# Fitting a minibinder to a DUF3077 protein from Acinetobacter

How do you get a grip on a surface that is mostly hydrocarbon? That was the problem posed by this site on a DUF3077 domain-containing protein from Acinetobacter. Its helices and loops offered mainly leucine, isoleucine and valine, with a phenylalanine and a few charges. Such groups favor burial, but offer little of the directionality that hydrogen bonds provide.

The target: MSIKELEIKKIDVGLAPSAIAQDIFTKAVSPVMGILKQEGGDAVKEFSFCAMWLAMGLYVNNLSTKDAEKALNHATTNIIIQLKKLRGEV

The starting binder, 70 residues long: SSKKTRALAVALAILIYNVGKIFQNGKNAKEKLQKFLDSFADFLEKLEDSEDEDAEEELEEFKEKAYKLL

In silico complex, binder last:
Amino acid sequence: MSIKELEIKKIDVGLAPSAIAQDIFTKAVSPVMGILKQEGGDAVKEFSFCAMWLAMGLYVNNLSTKDAEKALNHATTNIIIQLKKLRGEV
Amino acid sequence: SSKKTRALAVALAILIYNVGKIFQNGKNAKEKLQKFLDSFADFLEKLEDSEDEDAEEELEEFKEKAYKLL
């Protein structure tokens, strides 16, 4: 897929915030990650870590350090619970 | 790795950051988000058509547009 085939201009900013985030991921983030993957697996892995770091920072930016820790631990716990369900480990 | 690939990775990081900041600031968020997404799409199209040695200049122009929307 070339960059000119991306549907970024079809992202619907009129949706609720969580739906906008999902639309951005589907129409921009995931396809661009696919293009980066052609460079090699290290680029995708490095970008994924940095993106996670930035998003976590934004999510907790207005919280105390103590509340940030609670928020991130809760999110991580829930993500792992869902991952185990998807893998049939629970 | 090519300068265009690096510029693409940086622009994707800017996408995540700008979307988050636009929502955090609240006012005119949907208008600002639409303008930012249009700029991001235009940058990607220009980057695809550019030579590798021009990638850093294209990225800097995009960074300026992105920051102005915050």

The binder's first helix lay along the target's helical surface, from Pro17 to Leu58, while its second followed the target's N-terminal stretch. Every structure and binding effect here was computed rather than measured, and could be mistaken. Each trial mutated the parent sequence, the best binder so far, and was compared with it.

## Trial 1: L12R, Q24V, E48F

Carrying L12R, Q24V and E48F, the binder was predicted to attach far less firmly. Its Leu12 had nestled against the target's Val29, Val32, Met33 and Phe47, while its Gln24 and Glu48 had hydrogen-bonded to target backbone. No reliable pose emerged, but a charge in an oily pocket and the loss of polar side chains were both plausible costs.

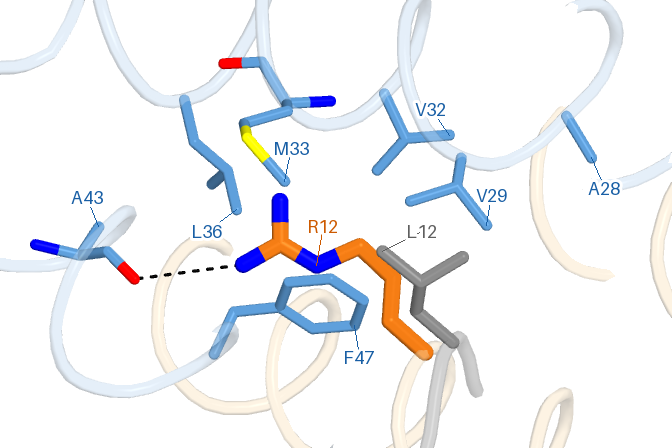
L12R near the target's Val29, Val32, Met33 and Phe47, with the old side chain gray, the new one orange and target residues blue. Dashes in these pictures mark polar contacts in a single prediction; the text goes by what most predictions agree on, which may be fewer bonds.

## Trial 2: S1H, L37F, F40M

Basically, S1H, L37F and F40M pushed predicted binding downward. The binder's Ser1 had hardly reached the target, but its Leu37 and Phe40 had rested on the target's Ile11 and Ile8. The mutant's placement was uncertain, so I can only suggest that these shapes fitted less well.

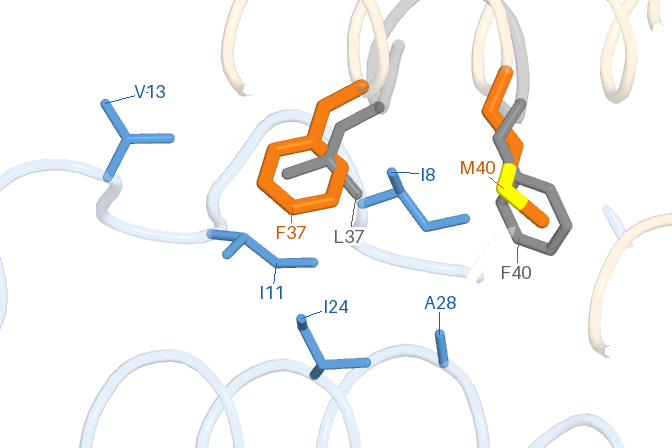
L37F and F40M near the target's Ile8 and Ile11.

## Trial 3: L15I, F40H

What L15I and F40H did, basically, was reduce predicted binding sharply. The binder's Leu15 had leaned on target Ile24, and its Phe40 on target Ile8. Isoleucine branches closer to the backbone and histidine is more polar, but without a trustworthy complex neither could be singled out.

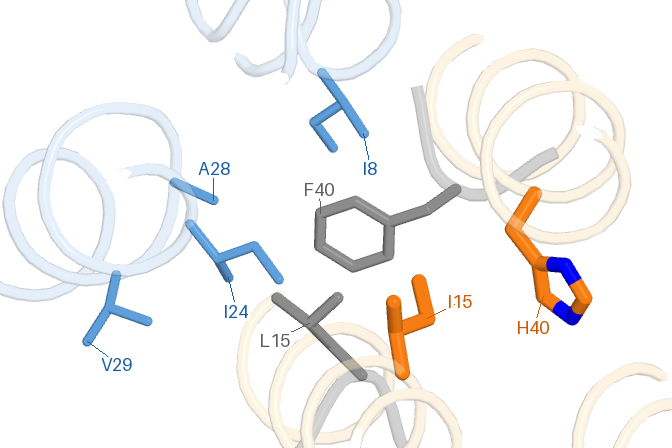
L15I and F40H near the target's Ile24 and Ile8.

## Trial 4: S1G, F40W, E48V

With S1G, F40W and E48V, the binder was expected to hold about as firmly. Its Trp40 traded target Ile8 for Ala28 and Val32, Val48 gave up glutamate's hydrogen bonds to the backbone of target Ile3 and Lys4, and Gly1 made no lasting contact. The binder's Lys30 gained backbone hydrogen bonds, so gains and losses may have cancelled. The parent sequence stayed.

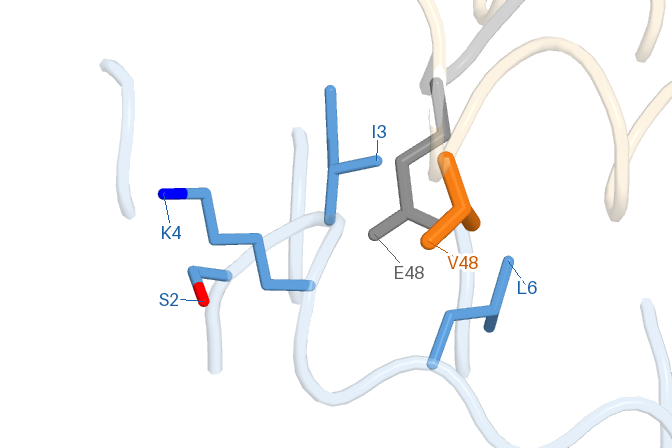
E48V beside the target's Ile3, Lys4 and Leu6.

## Trial 5: F23M, K30R

F23M and K30R moved predicted binding upward. The binder's Lys30 had simply rested on the target's loop at Val13 and Gly14, whereas Arg30 hydrogen-bonded to the backbone of Val13, Gly14 and Leu15. Arginine's guanidinium group can donate to several carbonyls at once, which seems the likelier source of the gain. The binder's Met23 kept target Pro17 but lost Ile20. Both mutations entered the parent sequence.

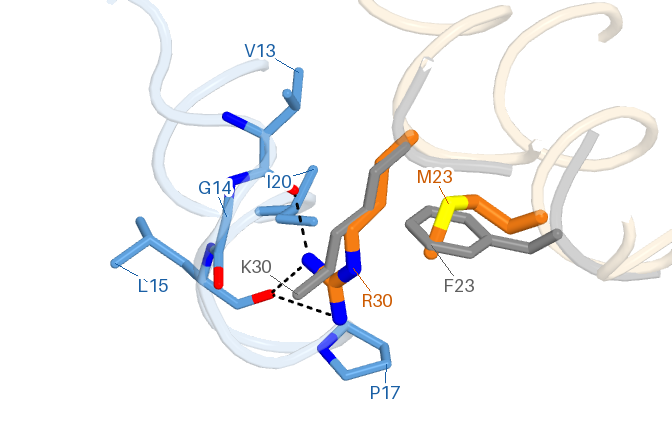
K30R and F23M beside the target's Val13, Gly14, Leu15, Pro17 and Ile20.

## Trial 6: L12A, A13L, L44V

What L12A, A13L and L44V did was boost predicted binding greatly. Look at the neighboring binder positions. Ala13 had only grazed the target, but Leu13 packed against its Phe47, Cys50, Ala51 and Leu54. Position 12 shrank, keeping target Val32 and Phe47 and releasing Val29, which the binder's Ile16 picked up. Position 44 shifted from target Ile3 to Leu6.

Moving bulk one residue along may have seated the helix better, though no mutation was tested alone. All three were carried forward.

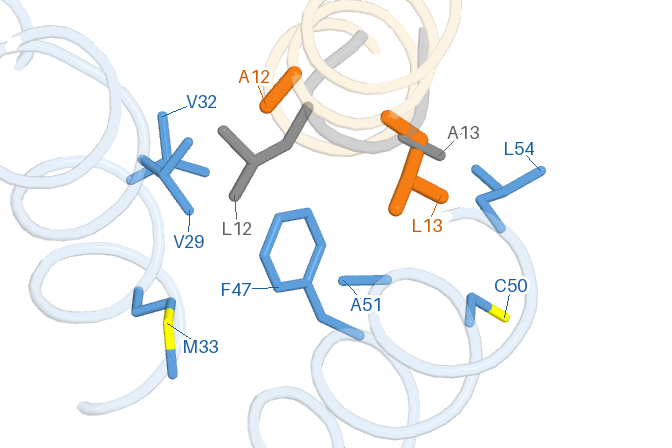
L12A and A13L among the target's Val29, Val32, Phe47, Cys50, Ala51 and Leu54.

## Trial 7: A12V, M23R, E48D

Carrying A12V, M23R and E48D, the binder was predicted to attach much more weakly. Its Val12 added target Ala28 and Val29, while Arg23 and Asp48 kept their predecessors' partners. But its Arg30 lost hydrogen bonds to target Val13 and Gly14. Perhaps the branched valine nudged the binder out of position; touching more residues need not mean fitting better.

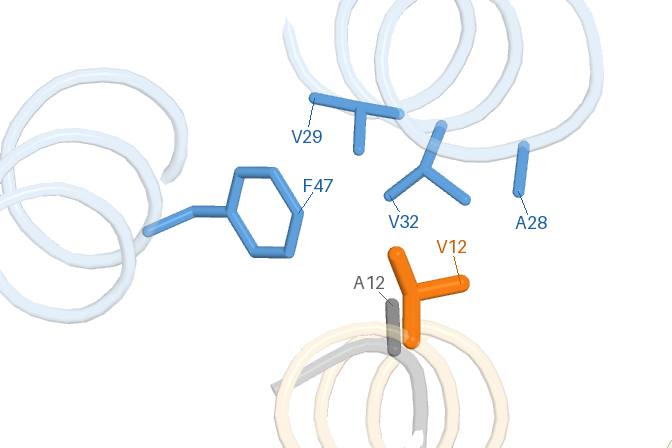
A12V among the target's Ala28, Val29, Val32 and Phe47.

## Trial 8: L8K, A9R, G20A

Basically, L8K, A9R and G20A sent predicted binding far downward. The binder's Leu8 had touched target Val32, its Ala9 target Leu36 and Phe47, and its Gly20 had skimmed target Leu58. No dependable arrangement was found, and long, charged side chains probably suited that nonpolar surface poorly.

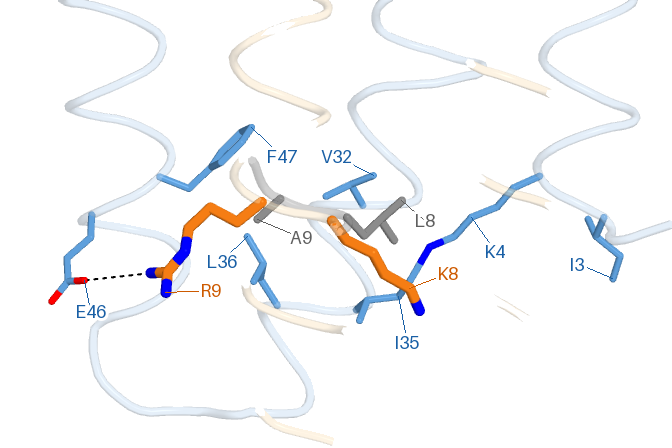
A9R and L8K near the target's Val32, Leu36 and Phe47.

## Trial 9: I16K, V19A, L37N

What I16K, V19A and L37N did was cut predicted binding steeply. The binder's Ile16 had bridged target Val29 and Ala51, its Val19 had met target Ile24, and its Leu37 target Ile8 and Ile11. The pose became uncertain, plausibly because every mutation removed hydrophobic packing.

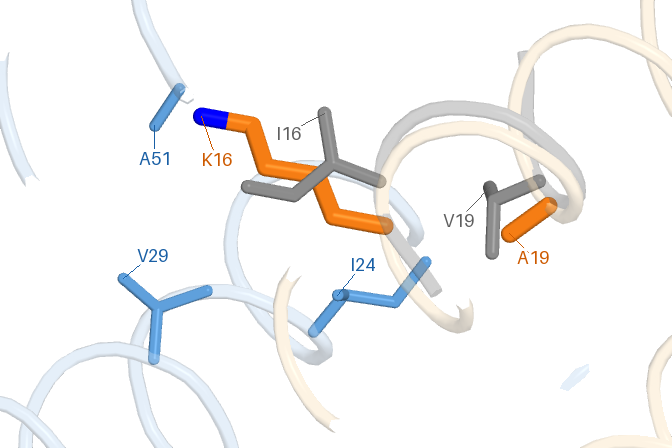
I16K and V19A near the target's Ile24, Val29 and Ala51.

## Trial 10: A12L, G20K, R30Q

With A12L, G20K and R30Q, the binder was expected to hold far less firmly. It could not be placed with confidence. Restoring its Leu12 beside Leu13 may have crowded target Phe47, but Lys20 also added bulk near target Leu58, and Gln30 replaced the arginine that had gripped the target's loop.

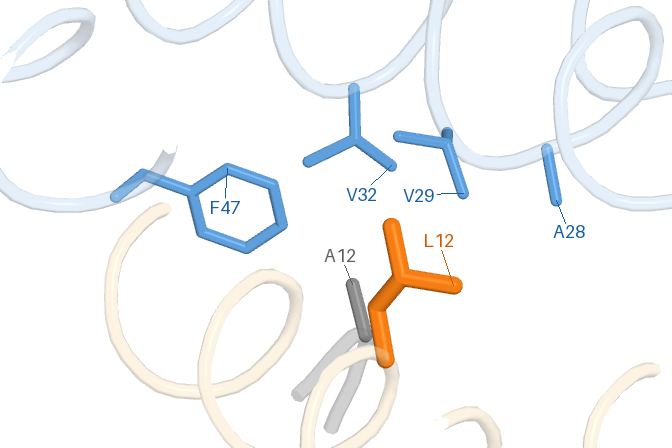
A12L near the target's Val29, Val32 and Phe47.

## Trial 11: L13M, L37K, E45K

L13M, L37K and E45K pushed modelled binding downward. The binder's Met13 kept all of leucine's partners. Its Lys37 gave up target Ile8 but hydrogen-bonded to the backbone of target Lys9 and Ile11. Its Lys45 lost glutamate's salt bridge with target Lys9, and Arg30 let go of target Gly14. The new hydrogen bonds apparently did not compensate.

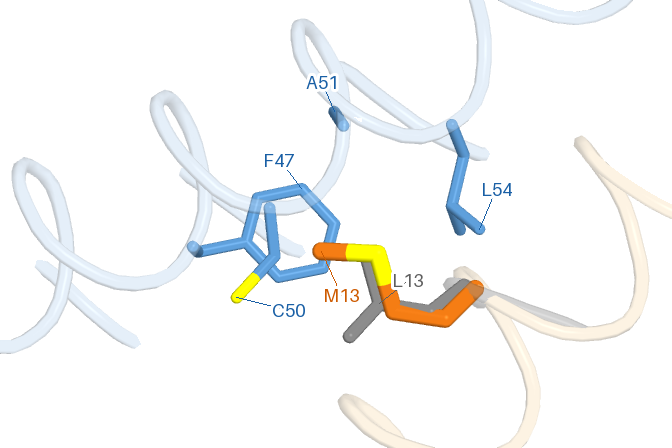
L13M against the target's Phe47, Cys50, Ala51 and Leu54.

## Trial 12: L8Q, M23S

What L8Q and M23S did, basically, was weaken predicted binding greatly. The binder's Gln8 left target Val32 for a hydrogen bond to the backbone of target Ile3, and its Ser23 no longer held target Pro17. Its Gln24 gained a hydrogen bond to target Asn61, yet polar gains seemed a poor exchange for nonpolar packing.

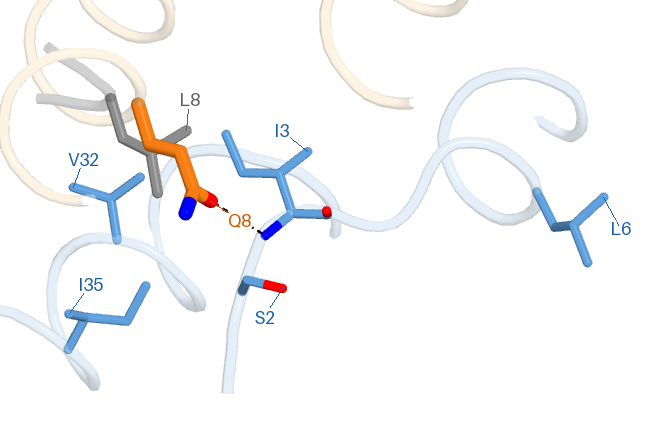
L8Q near the target's Ile3 and Val32.

## Trial 13: L13E, R30F, E45F

Carrying L13E, R30F and E45F, the binder was predicted to grip far more loosely. Its Glu13 lost target Ala51 and Leu54, leaving a carboxylate against Phe47 and Cys50, where shedding water would presumably be costly. Its Phe30 touched target Val13 without hydrogen bonding, and Phe45 swapped the salt bridge for contact with target Glu5.

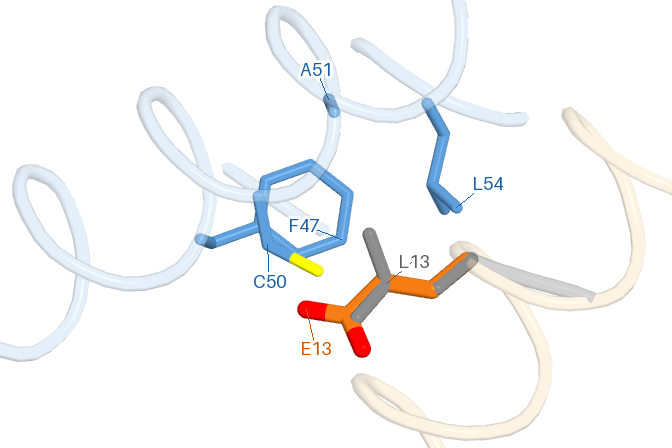
L13E beside the target's Phe47, Cys50, Ala51 and Leu54.

## Trial 14: L15A, I16A, R30E

Basically, L15A, I16A and R30E drove predicted binding steeply downward. No convincing pose remained. The alanines removed binder side chains that had covered target Ile24, Val29 and Ala51, and a glutamate could hardly replace Arg30 as a donor to the target's backbone carbonyls.

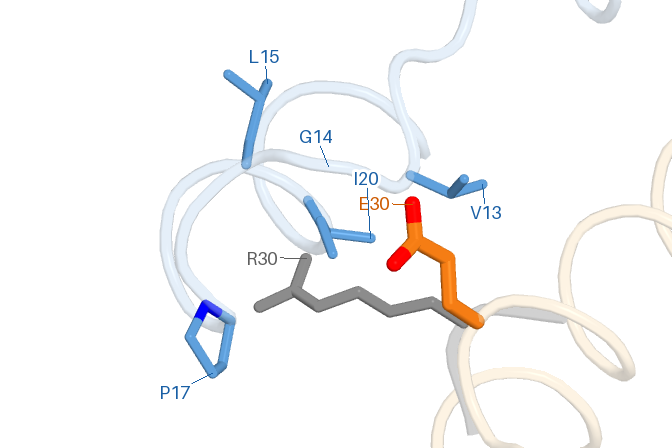
R30E near the target's Val13, Gly14 and Leu15.

## Trial 15: Y17M, V19I, E48L

What Y17M, V19I and E48L did was reduce predicted binding substantially. The binder's position 17 remained marginal, Ile19 still met target Ile24, and Leu48 traded target Lys4 for Met1. The binder's Lys21 and Gln24 both lost hold of target Leu58, but these contacts do not readily explain so large a drop.

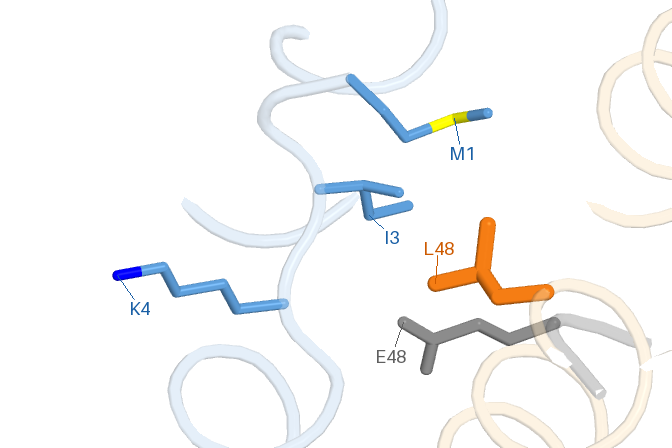
E48L beside the target's Met1, Ile3 and Lys4.

## Trial 16: R30K, L33F, E48Y

With R30K, L33F and E48Y, the binder was expected to attach much less firmly. Back at lysine, its position 30 lost the loop hydrogen bonds, suggesting that positive charge alone was insufficient. Its Phe33 added target Ile24 to Val13 and Ile20, and Tyr48 kept target Ile3 and Lys4, while Ile16 slipped off target Ala51.

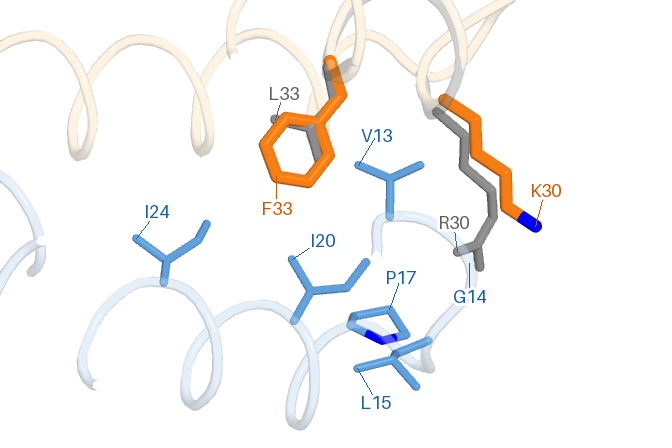
R30K and L33F near the target's Val13, Gly14, Ile20 and Ile24.

## Trial 17: L15F, L37M, E45L

L15F, L37M and E45L pushed predicted binding far downward. The binder's Phe15 added target Ala28, Met37 traded target Ile8 for Val13, and Leu45 lost the salt bridge. Its Ala9 and Ile16 also parted from target Phe47 and Ala51, as though the larger ring had propped the first helix away.

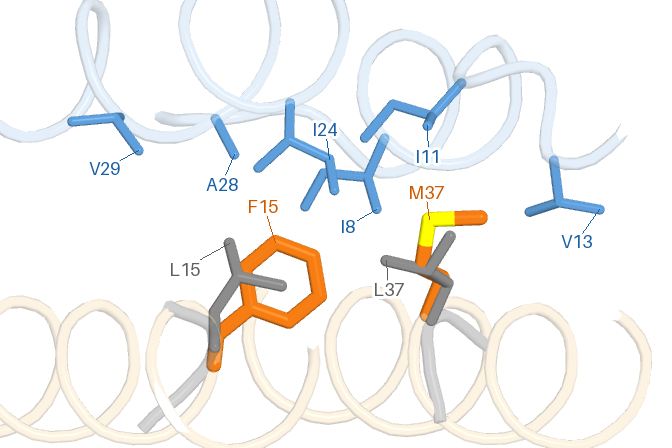
L37M and L15F near the target's Ile11, Val13, Ile24 and Ala28.

## Trial 18: L8K, R30T, E45L

What L8K, R30T and E45L did, basically, was lower predicted binding sharply. The binder's Lys8 only brushed target Val32, its Thr30 seemed too short to bond to the target's loop, and its Leu45 could not pair with target Lys9. Any of these losses could have contributed.

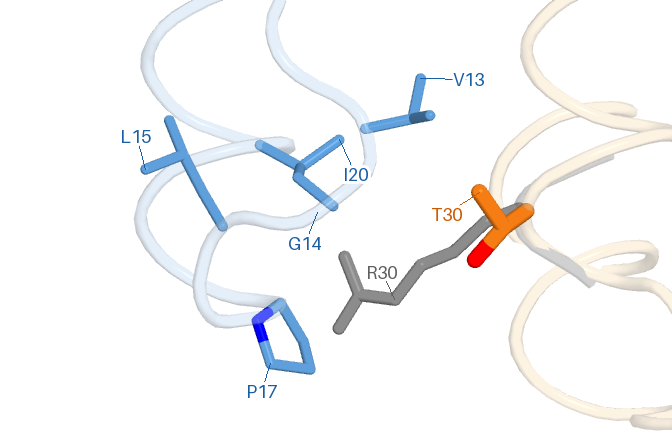
R30T near the target's Val13, Gly14 and Leu15.

## Trial 19: A12N, R30H, E48I

Carrying A12N, R30H and E48I, the binder was predicted to hold far less firmly. Its Asn12 put a polar amide against target Val32 and Phe47, probably an awkward match. Its His30 kept only the hydrogen bond to target Val13, and Ile48 moved from target Ile3 and Lys4 to Leu6.

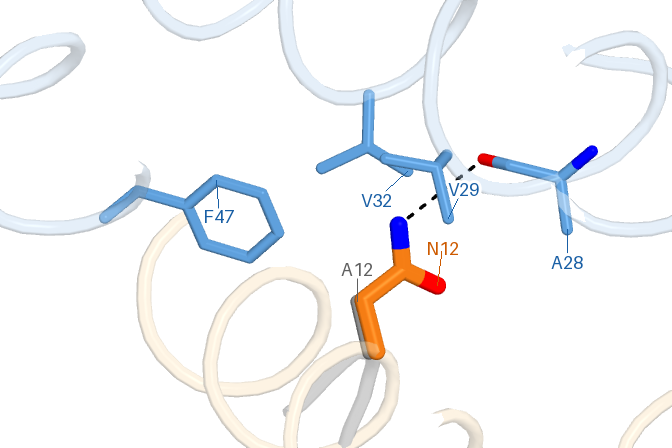
A12N among the target's Val29, Val32 and Phe47.

## What this target wants

The best design came from trial 6 and carried L12A, A13L, F23M, K30R and L44V. It was predicted to bind far better than the starting design, with a confidently modelled interface.

Its sequence: SSKKTRALAVAALILIYNVGKIMQNGKNAREKLQKFLDSFADFVEKLEDSEDEDAEEELEEFKEKAYKLL

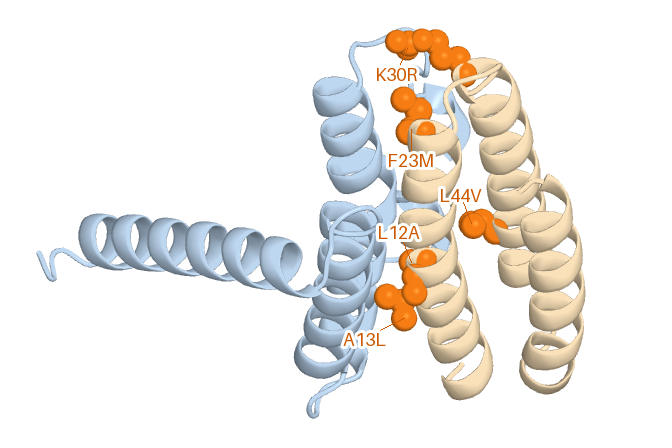
The whole final complex, with the target pale blue, the binder pale orange and side chains that differ from the start as orange spheres.

Mutations always came in groups, so lessons about single positions are inferences. On the binder's first helix, the predictions favor alanine at 12, against target Val32 and Phe47, beside leucine at 13, reaching target Phe47, Cys50, Ala51 and Leu54. Around them, they favor nonpolar side chains at 8, 9, 15, 16, 19 and 23.

On the second helix, they favor arginine at 30, bonding to the backbone of the target's Val13 to Leu15 loop; every set that replaced that arginine fared far worse. Nonpolar binder residues at 33, 37, 40 and 44 cover the target's N-terminal stretch, and glutamate at 45 pairs with target Lys9.

The predictions argue against charged or polar groups on the binder's hydrophobic face, against stripping its packing side chains, and against added bulk at 12 once leucine occupies 13.